# Reading an Interface: A Minibinder against a Reductase Domain

The target is a pyrroline-5-carboxylate reductase catalytic N-terminal domain-containing protein from Sinobaca, and the sequence shown may be one domain of it. Enzymes of this family carry out the last step of proline synthesis.

Target sequence: MLIIGFGKLAKMMVNAHPDKPLPVYNRTKQHVDENINAYYIPPVSFPEYTNVIIALPEEAALSFLEENIHTFPEHAAIYITSTSIRTEDIQTLYPGYTIVPAKFAGHALQADLEKNGGTFVVPESFPTEKTYFEKWLQGSFNVIHGEEIEVLEANQTAVEETVDLILKLEKKLTAKNIPEPVRTAVLQQIPAGVIHAHIRGEHGGFVKKIWKQKEEQNEEQNEN

The site has two parts. One is a helix running from Glu58 to Glu66, where acidic residues alternate with greasy ones such as Leu62 and Leu65. The other is the stretch from Arg86 to Tyr94, which offers Asp89, Ile90, Thr92, Leu93 and Tyr94. A binder therefore meets negative charge, oily patches and one positive charge, Arg86, close together.

The binder is a 64-residue minibinder, and it is the first baseline.

Starting design: MTMSRATAREALAVFQRYKDHPSPMFRFLLRIARRAIDRGDPDDDARLSAALELARRILEEDNQ

Predicted starting complex, target first:
Amino acid sequence: MLIIGFGKLAKMMVNAHPDKPLPVYNRTKQHVDENINAYYIPPVSFPEYTNVIIALPEEAALSFLEENIHTFPEHAAIYITSTSIRTEDIQTLYPGYTIVPAKFAGHALQADLEKNGGTFVVPESFPTEKTYFEKWLQGSFNVIHGEEIEVLEANQTAVEETVDLILKLEKKLTAKNIPEPVRTAVLQQIPAGVIHAHIRGEHGGFVKKIWKQKEEQNEEQNEN
Amino acid sequence: MTMSRATAREALAVFQRYKDHPSPMFRFLLRIARRAIDRGDPDDDARLSAALELARRILEEDNQ
């Protein structure tokens, strides 16, 4: 597998991979050379790769494909990670290649910091490519069946609701005259801590109390 | 199904009115179409037609 790009998602993958250093192409060679977990692959070597993962944001990914997709072997599998790209559109433009959605459900920088893996989603219509990708990852990340639109919608909704939470929380704490150092300390730990406890089923007594209050308010509204 | 190059030029001329569309995909599709028209290579005709059809779909989705 050749990795295209050296942003947050590419770094997440190479840092976690058991068989690092991994082959990477990036527009800026120096960025790859500076990382012990990667080694640079020049475009002249692209014909050697039958599986390629595009770890670029949408505009850069589209520009890369426009310039370079024909340099890969016929029927190469091209894995698209940008949640903004509808891979069927790329497949329609390039029928000689297998265009595979390989979308990361999460936050690449945070997953790299946590060193606890994460989840890629591949549609069930790509069982061979899913198996290849899982085997290549060697357990560094989970790969599940799912639709690319599910990842796009989930990631967007999570980001939008998180931004709203931050803005609302900062406004409310400021209105209570809570000093900035205390607001920052609370923002750093409370939202993340409550979310992590929820995912693990490990709510403390205070959170359980608030959860019960919210349920009672909702039941009272529906009964009236 | 492959459209004629005359039809493709007309479609591209219409879509050029949206050259500053916020979608990177739309702008990319216009570049693909323009390159195929400029090259004049019949092997690009299927891709030219696909690019213009996808660009039209994006504009139609914007109106929903």
């Amino acid at each position: 597998m050749l990795i295209i790009g050296f942003g947050k998602l590419a770094k997440m993958m190479v840092n976690a991979h058991p068989d690092k250093p991994l082959p990477v192409y990036n527009r800026t060679k120096q960025h790859v050379d500076e990382n012990i977990n990667a080694y640079y692959i020049p475009p002249v070597s692209f014909p050697e790769y039958t599986n390629v993962i595009i770890a670029l944001p949408e505009e850069a990914a589209l520009s890369f494909l426009e310039e370079n997709i024909h340099t890969f072997p016929e029927h190469a599998a091209i894995y698209i990670t940008s949640t903004s790209i509808r891979t069927e559109d790329i497949q329609t433009l390039y029928p000689g290649y297998t265009i595979v959605p390989a979308k990361f459900a999460g936050h690449a920088l945070q997953a790299d910091l946590e060193k606890n893996g994460g989840t890629f989603v591949v549609p069930e219509s790509f069982p061979t490519e899913k198996t290849y990708f899982e085997k290549w990852l060697q357990g560094s990340f989970n790969v599940i069946h799912g639709e690319e639109i599910e990842v796009l919608e989930a990631n967007q909704t999570a980001v939008e609701e998180t931004v709203d939470l931050i803005l609302k929380l900062e406004k409310k704490l400021t209105a209570k005259n809570i000093p900035e150092p205390v607001r920052t300390a609370v923002l750093q730990q409370i939202p993340a801590g409550v979310i992590h406890a929820h995912i693990r089923g490990e709510h403390g007594g205070f959170v359980k109390k608030i959860w019960k209050q919210k349920e009672e308010q909702n039941e009272e509204q529906n009964e009236n | 199904m492959t459209m004629s190059r005359a039809t493709a030029r007309e479609a591209l001329a219409v879509f050029q009115r949206y050259k500053d569309h916020p979608s990177p995909m739309f702008r990319f599709l216009l570049r693909i179409a323009r390159r195929a028209i400029d090259r004049g290579d019949p092997d690009d005709d299927a891709r030219l037609s696909a690019a213009l059809e996808l660009a039209r779909r994006i504009l139609e989705e914007d109106n929903q």

Its second helix lies across both parts of the site. Arg27, Arg31 and Arg35 pair with target glutamates, while Met25, Phe28 and Leu29 cover leucines. Its third helix contributes Arg47, Leu54, Arg57 and Glu61, which face the Arg86 to Tyr94 stretch. Every structure and every binding result below is computed; none has been measured in a laboratory.

Each variant changes the current baseline. A variant that is predicted to bind better becomes the next baseline; otherwise the baseline stays.

## 1. D41Y

Asp41 sits in a binder loop and has no steady contact with the target. The edit swaps a small acid for a large aromatic residue.

The variant is predicted to impair binding, so the baseline stays. Tyr41 does not reach the target either. Nearby, Ile32 gains packing on target Leu93 and Arg35 loses packing on Glu66, but these small shifts don't explain the result.

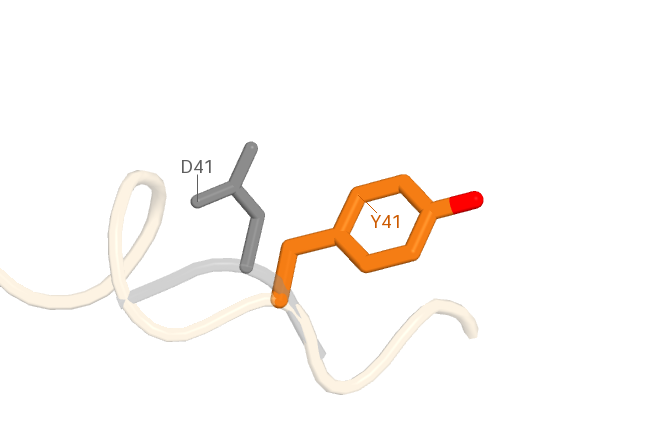
Close-up of D41Y, with the old side chain in gray and the new one in orange; target residues would be blue, but none is close enough to be drawn. Each close-up shows one of several predicted models, with close polar atoms joined by dashes; only those that persist from model to model count as bonds in the text.

## 2. R27P, F28L, E61H

Three binder residues change. Arg27 forms a salt bridge with target Glu59, Phe28 packs on Leu62, Glu66 and Leu93, and Glu61 forms a salt bridge with Arg86.

Together, the edits are expected to reduce affinity by a large margin, and the baseline is kept. Pro27 and His61 make no steady contact, and Leu28 no longer reaches Leu62. Arg47 gains a salt bridge with Glu66, but Arg31 loses its own. The likely cause is the loss of two charge pairs, though the edits can't be separated here.

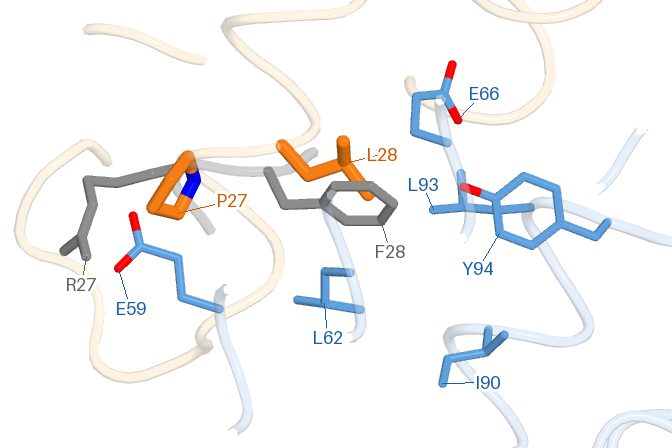
Close-up of F28L and R27P beside target residues Glu59, Leu62, Glu66, Ile90, Leu93 and Tyr94.

## 3. R27P, E61R

Phe28 stays this time. Arg27 again gives up its place opposite Glu59, and Glu61, the partner of Arg86, becomes an arginine.

This variant is also predicted to impair binding, and the baseline doesn't change. Arg61 finds new salt bridges with target Glu88 and Asp89, yet it sits close to Arg86, which carries the same charge. Pro27 touches nothing steadily. The new pairs probably don't make up for the lost ones.

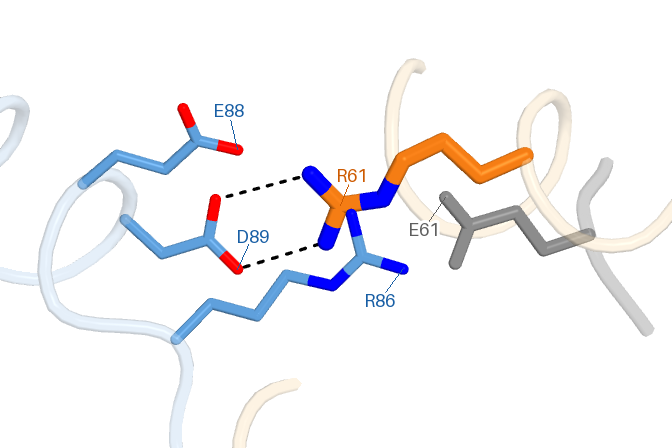
Close-up of E61R beside target residues Arg86, Glu88 and Asp89.

## 4. R27N, R57T

Both edits replace an arginine with a smaller, neutral, polar residue. Arg27 pairs with target Glu59; Arg57 pairs with Asp89 but also lies near the like-charged Arg86.

Affinity is expected to fall, and the baseline holds. Neither Asn27 nor Thr57 keeps a steady contact. Both are shorter and uncharged, so two salt bridges vanish at once, which may well account for the drop.

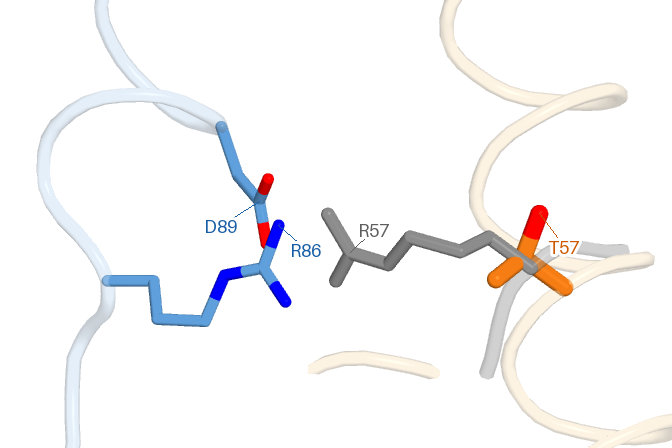
Close-up of R57T beside target residues Arg86 and Asp89.

## 5. K19R

Lys19 lies in a loop, away from the target. The edit keeps the positive charge and changes only the shape of the side chain.

Predicted binding is about the same, so the baseline is retained. Arg19 makes no steady contact, and the only recorded shift is that Arg47 stops packing on target Leu93. A like-for-like swap away from the interface would plausibly matter little.

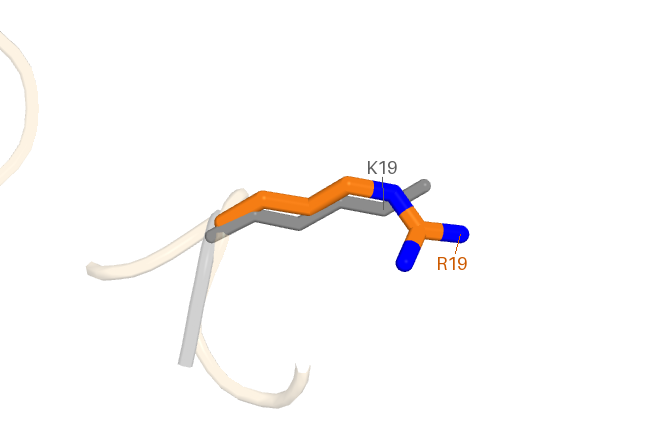
Close-up of K19R, where no target residue is close enough to be drawn.

## 6. R47L

Arg47, on the third helix, hydrogen-bonds to the backbone of target Leu93 and packs on Leu93 and Tyr94. Leucine is shorter, greasy and uncharged.

The model sees almost no difference in affinity, and the baseline remains. Leu47 still packs on Leu93 but loses the hydrogen bond and the contact with Tyr94. Perhaps shedding a charge beside oily residues offsets the loss of that bond.

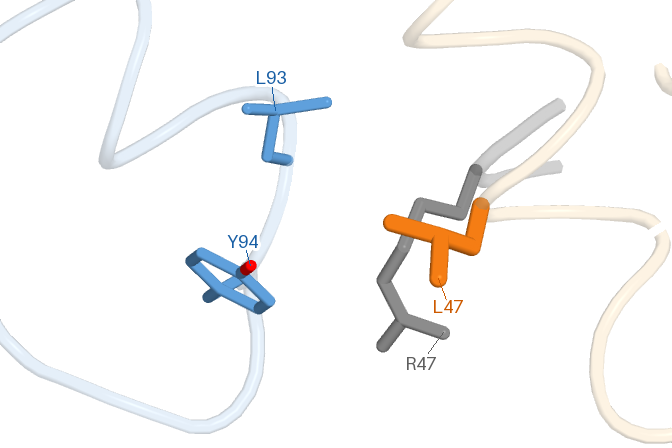
Close-up of R47L beside target residues Leu93 and Tyr94.

## 7. L54N, R57Q

Leu54 packs on target Asp89, Thr92 and Leu93. Arg57 has its salt bridge with Asp89 and its uneasy closeness to Arg86. Both become neutral amides.

The pair is predicted to leave binding roughly unchanged, and the baseline stays. Asn54 hydrogen-bonds to Thr92 and to the backbone of Asp89, while Gln57 has only slight contact with Arg86. The new hydrogen bonds may compensate for the lost salt bridge and greasy packing.

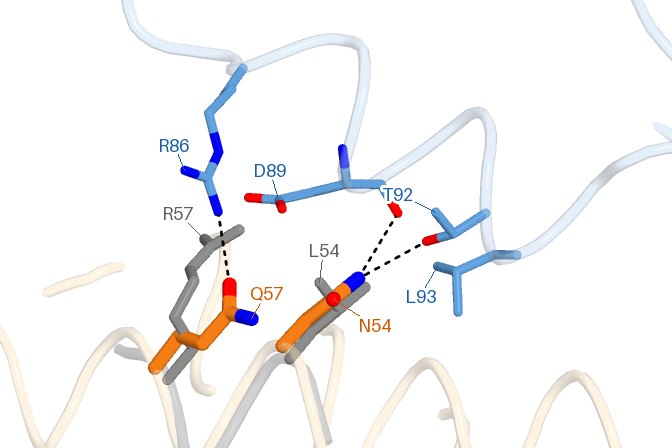
Close-up of L54N and R57Q beside target residues Arg86, Asp89, Thr92 and Leu93.

## 8. P24A, F28L

Pro24 rests against target Glu58 and Glu59, at one end of the site. Phe28 covers Leu62, Glu66 and Leu93. Both edits make the side chain smaller.

The variant is expected to reduce affinity, leaving the baseline in place. Ala24 keeps both of its neighbors, but Leu28 loses Leu93, and Arg31 loses its salt bridge with Glu66. Reduced greasy cover at position 28 is a reasonable suspect, though not an isolated one.

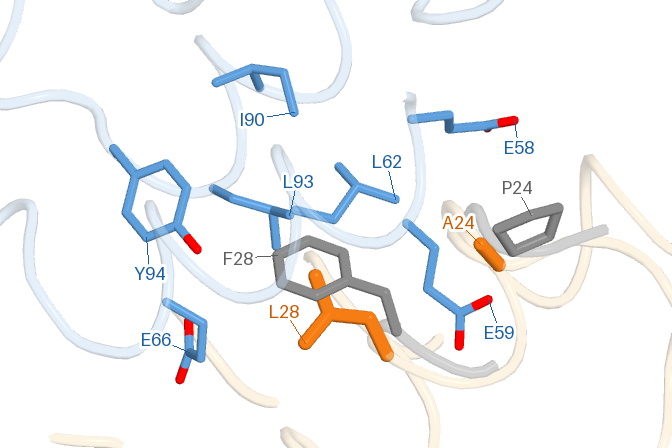
Close-up of F28L and P24A beside target residues Glu58, Glu59, Leu62, Glu66, Ile90, Leu93 and Tyr94.

## 9. R47Q

Position 47 returns, this time with a neutral but polar replacement. In the baseline, Arg47 hydrogen-bonds to the backbone of target Leu93 and packs on Leu93 and Tyr94.

This edit is predicted to improve binding, and Gln47 is carried forward in the new baseline. Gln47 keeps the hydrogen bond but not the packing, while Phe28 gains contact with Tyr94. Glutamine probably suits the spot because it can hydrogen-bond without placing a full charge beside greasy residues.

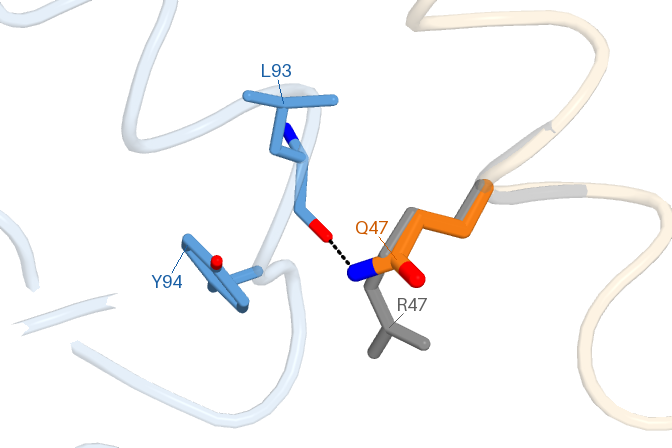
Close-up of R47Q beside target residues Leu93 and Tyr94.

## 10. A46P

Ala46 is next door to Gln47 on the third helix but has no steady contact with the target.

The edit is predicted to impair binding, so the baseline with Gln47 stands. Pro46 touches nothing new, and no other contact changes. Since proline fits poorly within most helices, the harm may come through the binder's own fold.

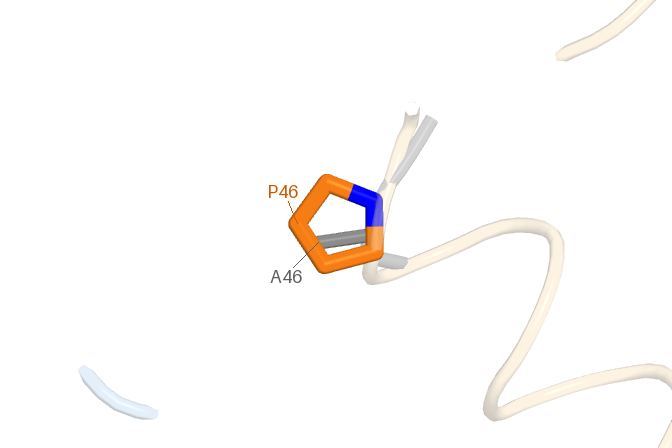
Close-up of A46P, where no target residue is close enough to be drawn.

## 11. P24E, F28M, A50E

Pro24 packs on target Glu58 and Glu59. Phe28 now packs on Leu62, Glu66, Leu93 and Tyr94. Ala50 only grazes Thr92 and Leu93. Two of the three edits add negative charge.

Binding is predicted to be far weaker, and the baseline is unchanged. Glu24 sits near the like-charged Glu59, and Arg27 loses its salt bridge with that same residue. Met28 keeps only Leu62 and Glu66, while Glu50 packs on Thr92. Adding acid to an already acidic surface is the likeliest fault.

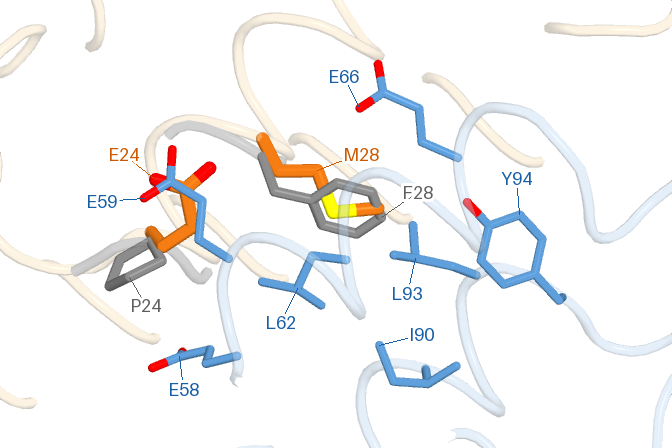
Close-up of F28M and P24E beside target residues Glu58, Glu59, Leu62, Glu66, Ile90, Leu93 and Tyr94.

## 12. F28M, Q47L

Phe28 packs on target Leu62, Glu66, Leu93 and Tyr94; Gln47 hydrogen-bonds to the backbone of Leu93. Methionine is flexible and greasy, and leucine cannot make a side-chain hydrogen bond.

Affinity is expected to drop, and the baseline is kept. Met28 reaches only Leu62 and Glu66. Leu47 packs on Leu93, but without the hydrogen bond, a loss that may contribute.

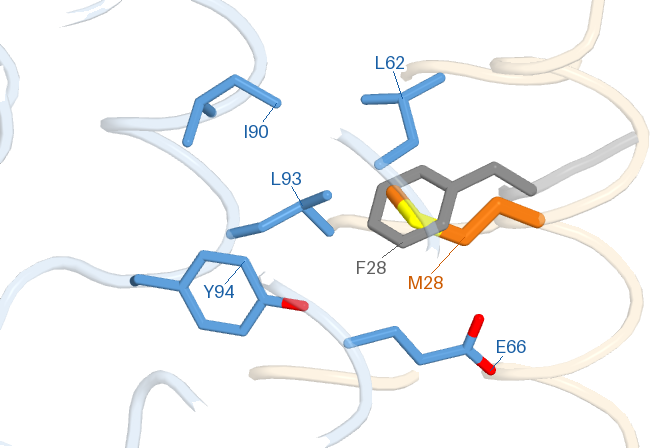
Close-up of F28M beside target residues Leu62, Glu66, Ile90, Leu93 and Tyr94.

## 13. I37W, D38R, L54I

Ile37 and Asp38, near the end of the second helix, have no steady target contact. Leu54 packs on target Asp89, Thr92 and Leu93, and isoleucine has the same size but a different branching.

The trio is predicted to improve binding, so Trp37, Arg38 and Ile54 all join the baseline. Ile54 keeps Asp89 and Leu93 but not Thr92, and the other two still touch nothing. Elsewhere, Phe28 gains Ile90, Ile32 gains Leu93 and Arg31 pairs with Glu67. These gains may help, but which edit matters is unknown.

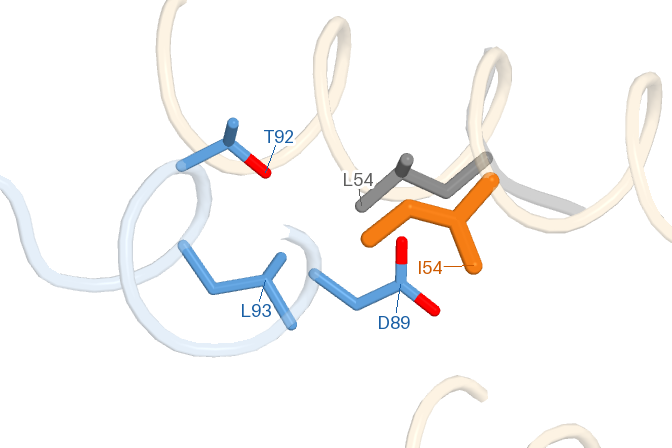
Close-up of L54I beside target residues Asp89, Thr92 and Leu93.

## 14. S4T, F28M

Ser4, on the first helix, is away from the target. Phe28 now packs on target Leu62, Glu66, Ile90, Leu93 and Tyr94, and it becomes methionine once more.

The variant is predicted to enhance affinity, and Thr4 and Met28 enter the baseline. Met28 keeps all five of those contacts, although Arg31 loses its pairing with Glu67. A flexible greasy chain seems able to cover this patch as well as a ring does, but the gain can't be assigned to either edit.

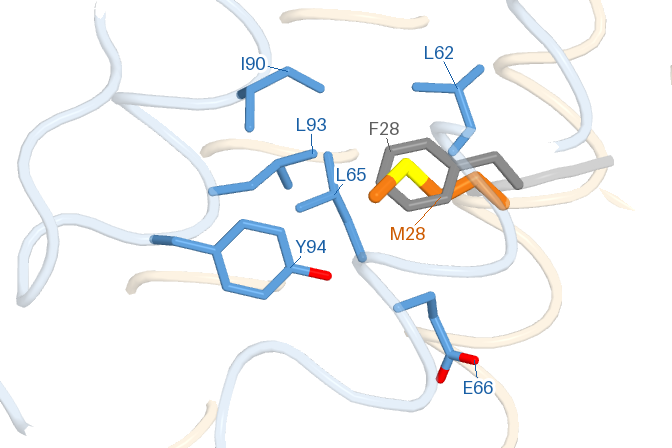
Close-up of F28M beside target residues Leu62, Leu65, Glu66, Ile90, Leu93 and Tyr94.

## 15. M25F

Met25 packs on target Leu62. Phenylalanine is bulkier and stiffer.

The edit is predicted to impair binding, and the baseline with Met28 stays. Yet Phe25 packs on Leu62, Asp89 and Ile90, more neighbors than before. The contacts don't explain the loss; a rigid ring may simply fit less comfortably here.

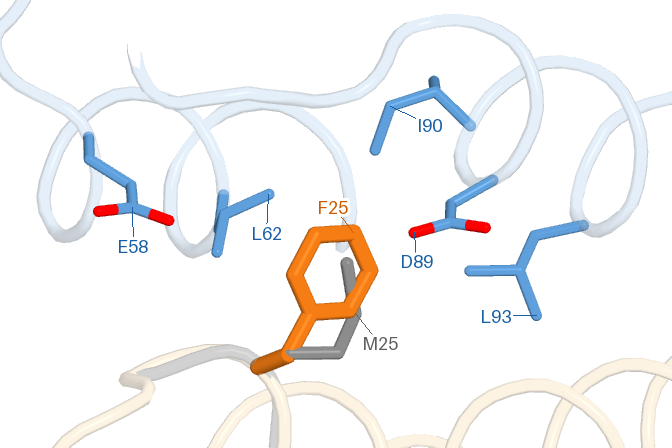
Close-up of M25F beside target residues Glu58, Leu62, Asp89, Ile90 and Leu93.

## 16. Q47L

This edit tests position 47 alone in the current baseline, where Gln47 hydrogen-bonds to the backbone of target Leu93 and packs on it.

A large loss of affinity is predicted, and Gln47 remains in the baseline. Leu47 has only marginal contact with Leu93, and Met28 lets go of both Leu93 and Tyr94. Glu61 gains a salt bridge with Arg86, evidently not enough to compensate. Losing the hydrogen bond is the probable root.

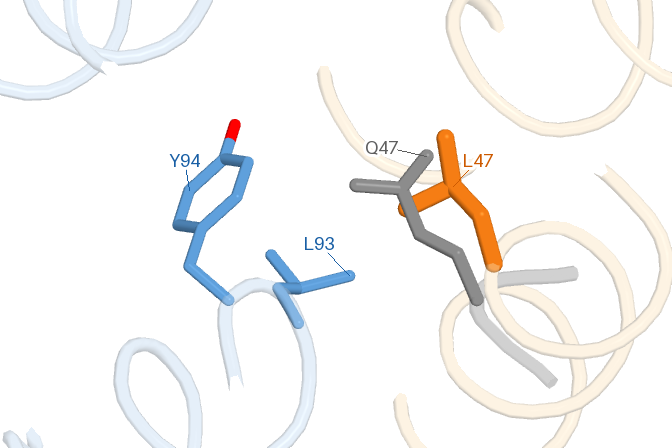
Close-up of Q47L beside target residues Leu93 and Tyr94.

## 17. M25F, R35Q

Met25 packs on target Leu62. Arg35 makes both a salt bridge with Glu66 and a hydrogen bond to its backbone. Glutamine is shorter and neutral.

The pair is expected to reduce affinity greatly, and the baseline holds. Phe25 again adds Asp89 and Ile90, but Gln35 has no steady contact at all. Losing the charge opposite Glu66 plausibly adds to the harm seen with M25F alone.

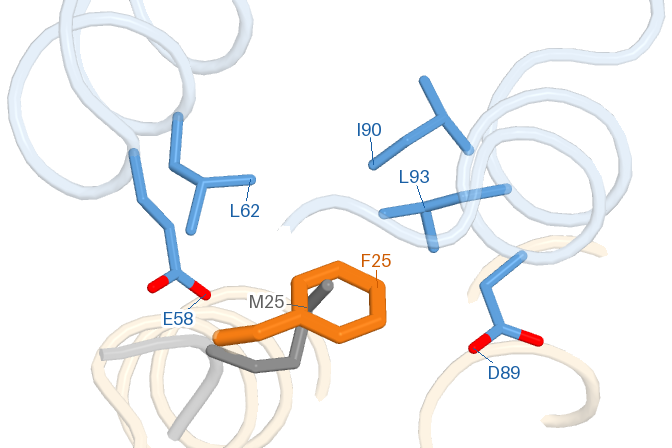
Close-up of M25F beside target residues Glu58, Leu62, Asp89, Ile90 and Leu93.

## 18. R27Y, M28F

Arg27 has its salt bridge with target Glu59, and Met28 covers Leu62, Glu66, Ile90, Leu93 and Tyr94. Both positions become aromatic.

Binding is predicted to be much weaker, so the baseline survives. Tyr27 scarcely meets Glu59, and Phe28 loses Ile90 while keeping the other four. The missing charge pair at Glu59 is the plainest candidate, though the edits came together.

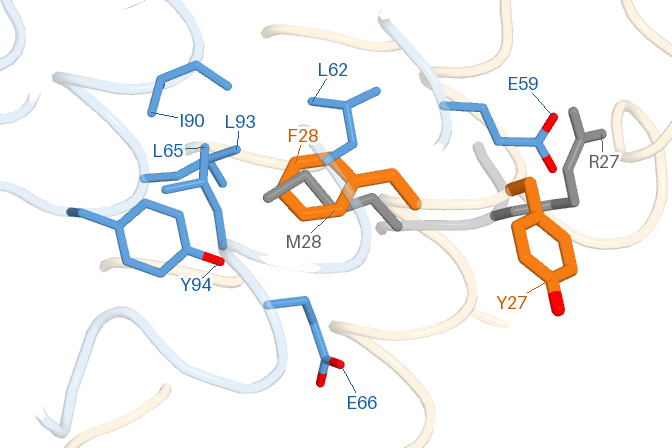
Close-up of M28F and R27Y beside target residues Glu59, Leu62, Leu65, Glu66, Ile90, Leu93 and Tyr94.

## The best design

The overall best is the baseline set by S4T with F28M. It also carries R47Q, I37W, D38R and L54I, and it is predicted to bind far better than the starting design.

Final design: MTMTRATAREALAVFQRYKDHPSPMFRMLLRIARRAWRRGDPDDDAQLSAALEIARRILEEDNQ

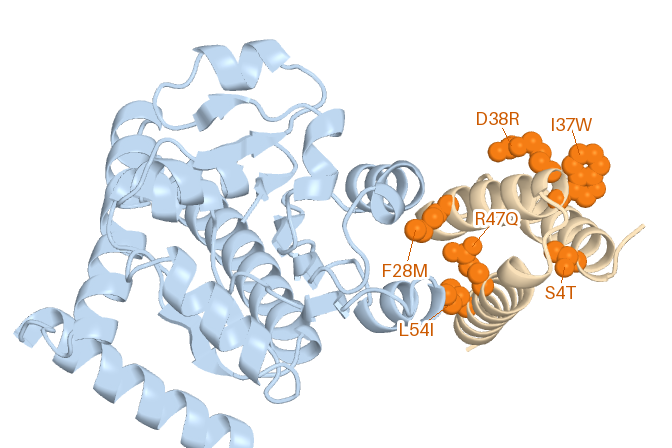
The whole final complex, with the target in pale blue, the binder in pale orange, and the side chains that differ from the start as orange spheres.

## What this target wants from a binder

The predictions favor a second helix that combines positive charge with flexible greasy side chains. Arg27, Arg31 and Arg35 answer target Glu59 and Glu66. Every variant that replaces Arg27 does worse, and so does the one that replaces Arg35, though always alongside other edits.

Between those charges, position 28 needs a greasy side chain that spans Leu62, Ile90, Leu93 and Tyr94. Methionine does this in the best design, but its success is tied to its surroundings, and leucine appears only in losing combinations. At position 25, methionine is favored over phenylalanine, a point one variant isolates.

On the third helix, position 47 gives the clearest lesson: a neutral side chain that hydrogen-bonds to the backbone of Leu93. Glutamine beats arginine, and replacing that glutamine with leucine is costly. Position 54 suits isoleucine in the best design, though asparagine is tolerated in the one pairing tried. Arg57 pairs with Asp89, but its need for charge is less certain, since glutamine there, alongside L54N, costs little.

The predictions advise against added acid near Glu58 and Glu59, and against proline within the third helix. They also warn against judging an edit by its number of neighbors: Phe25 gains contacts and still loses predicted affinity.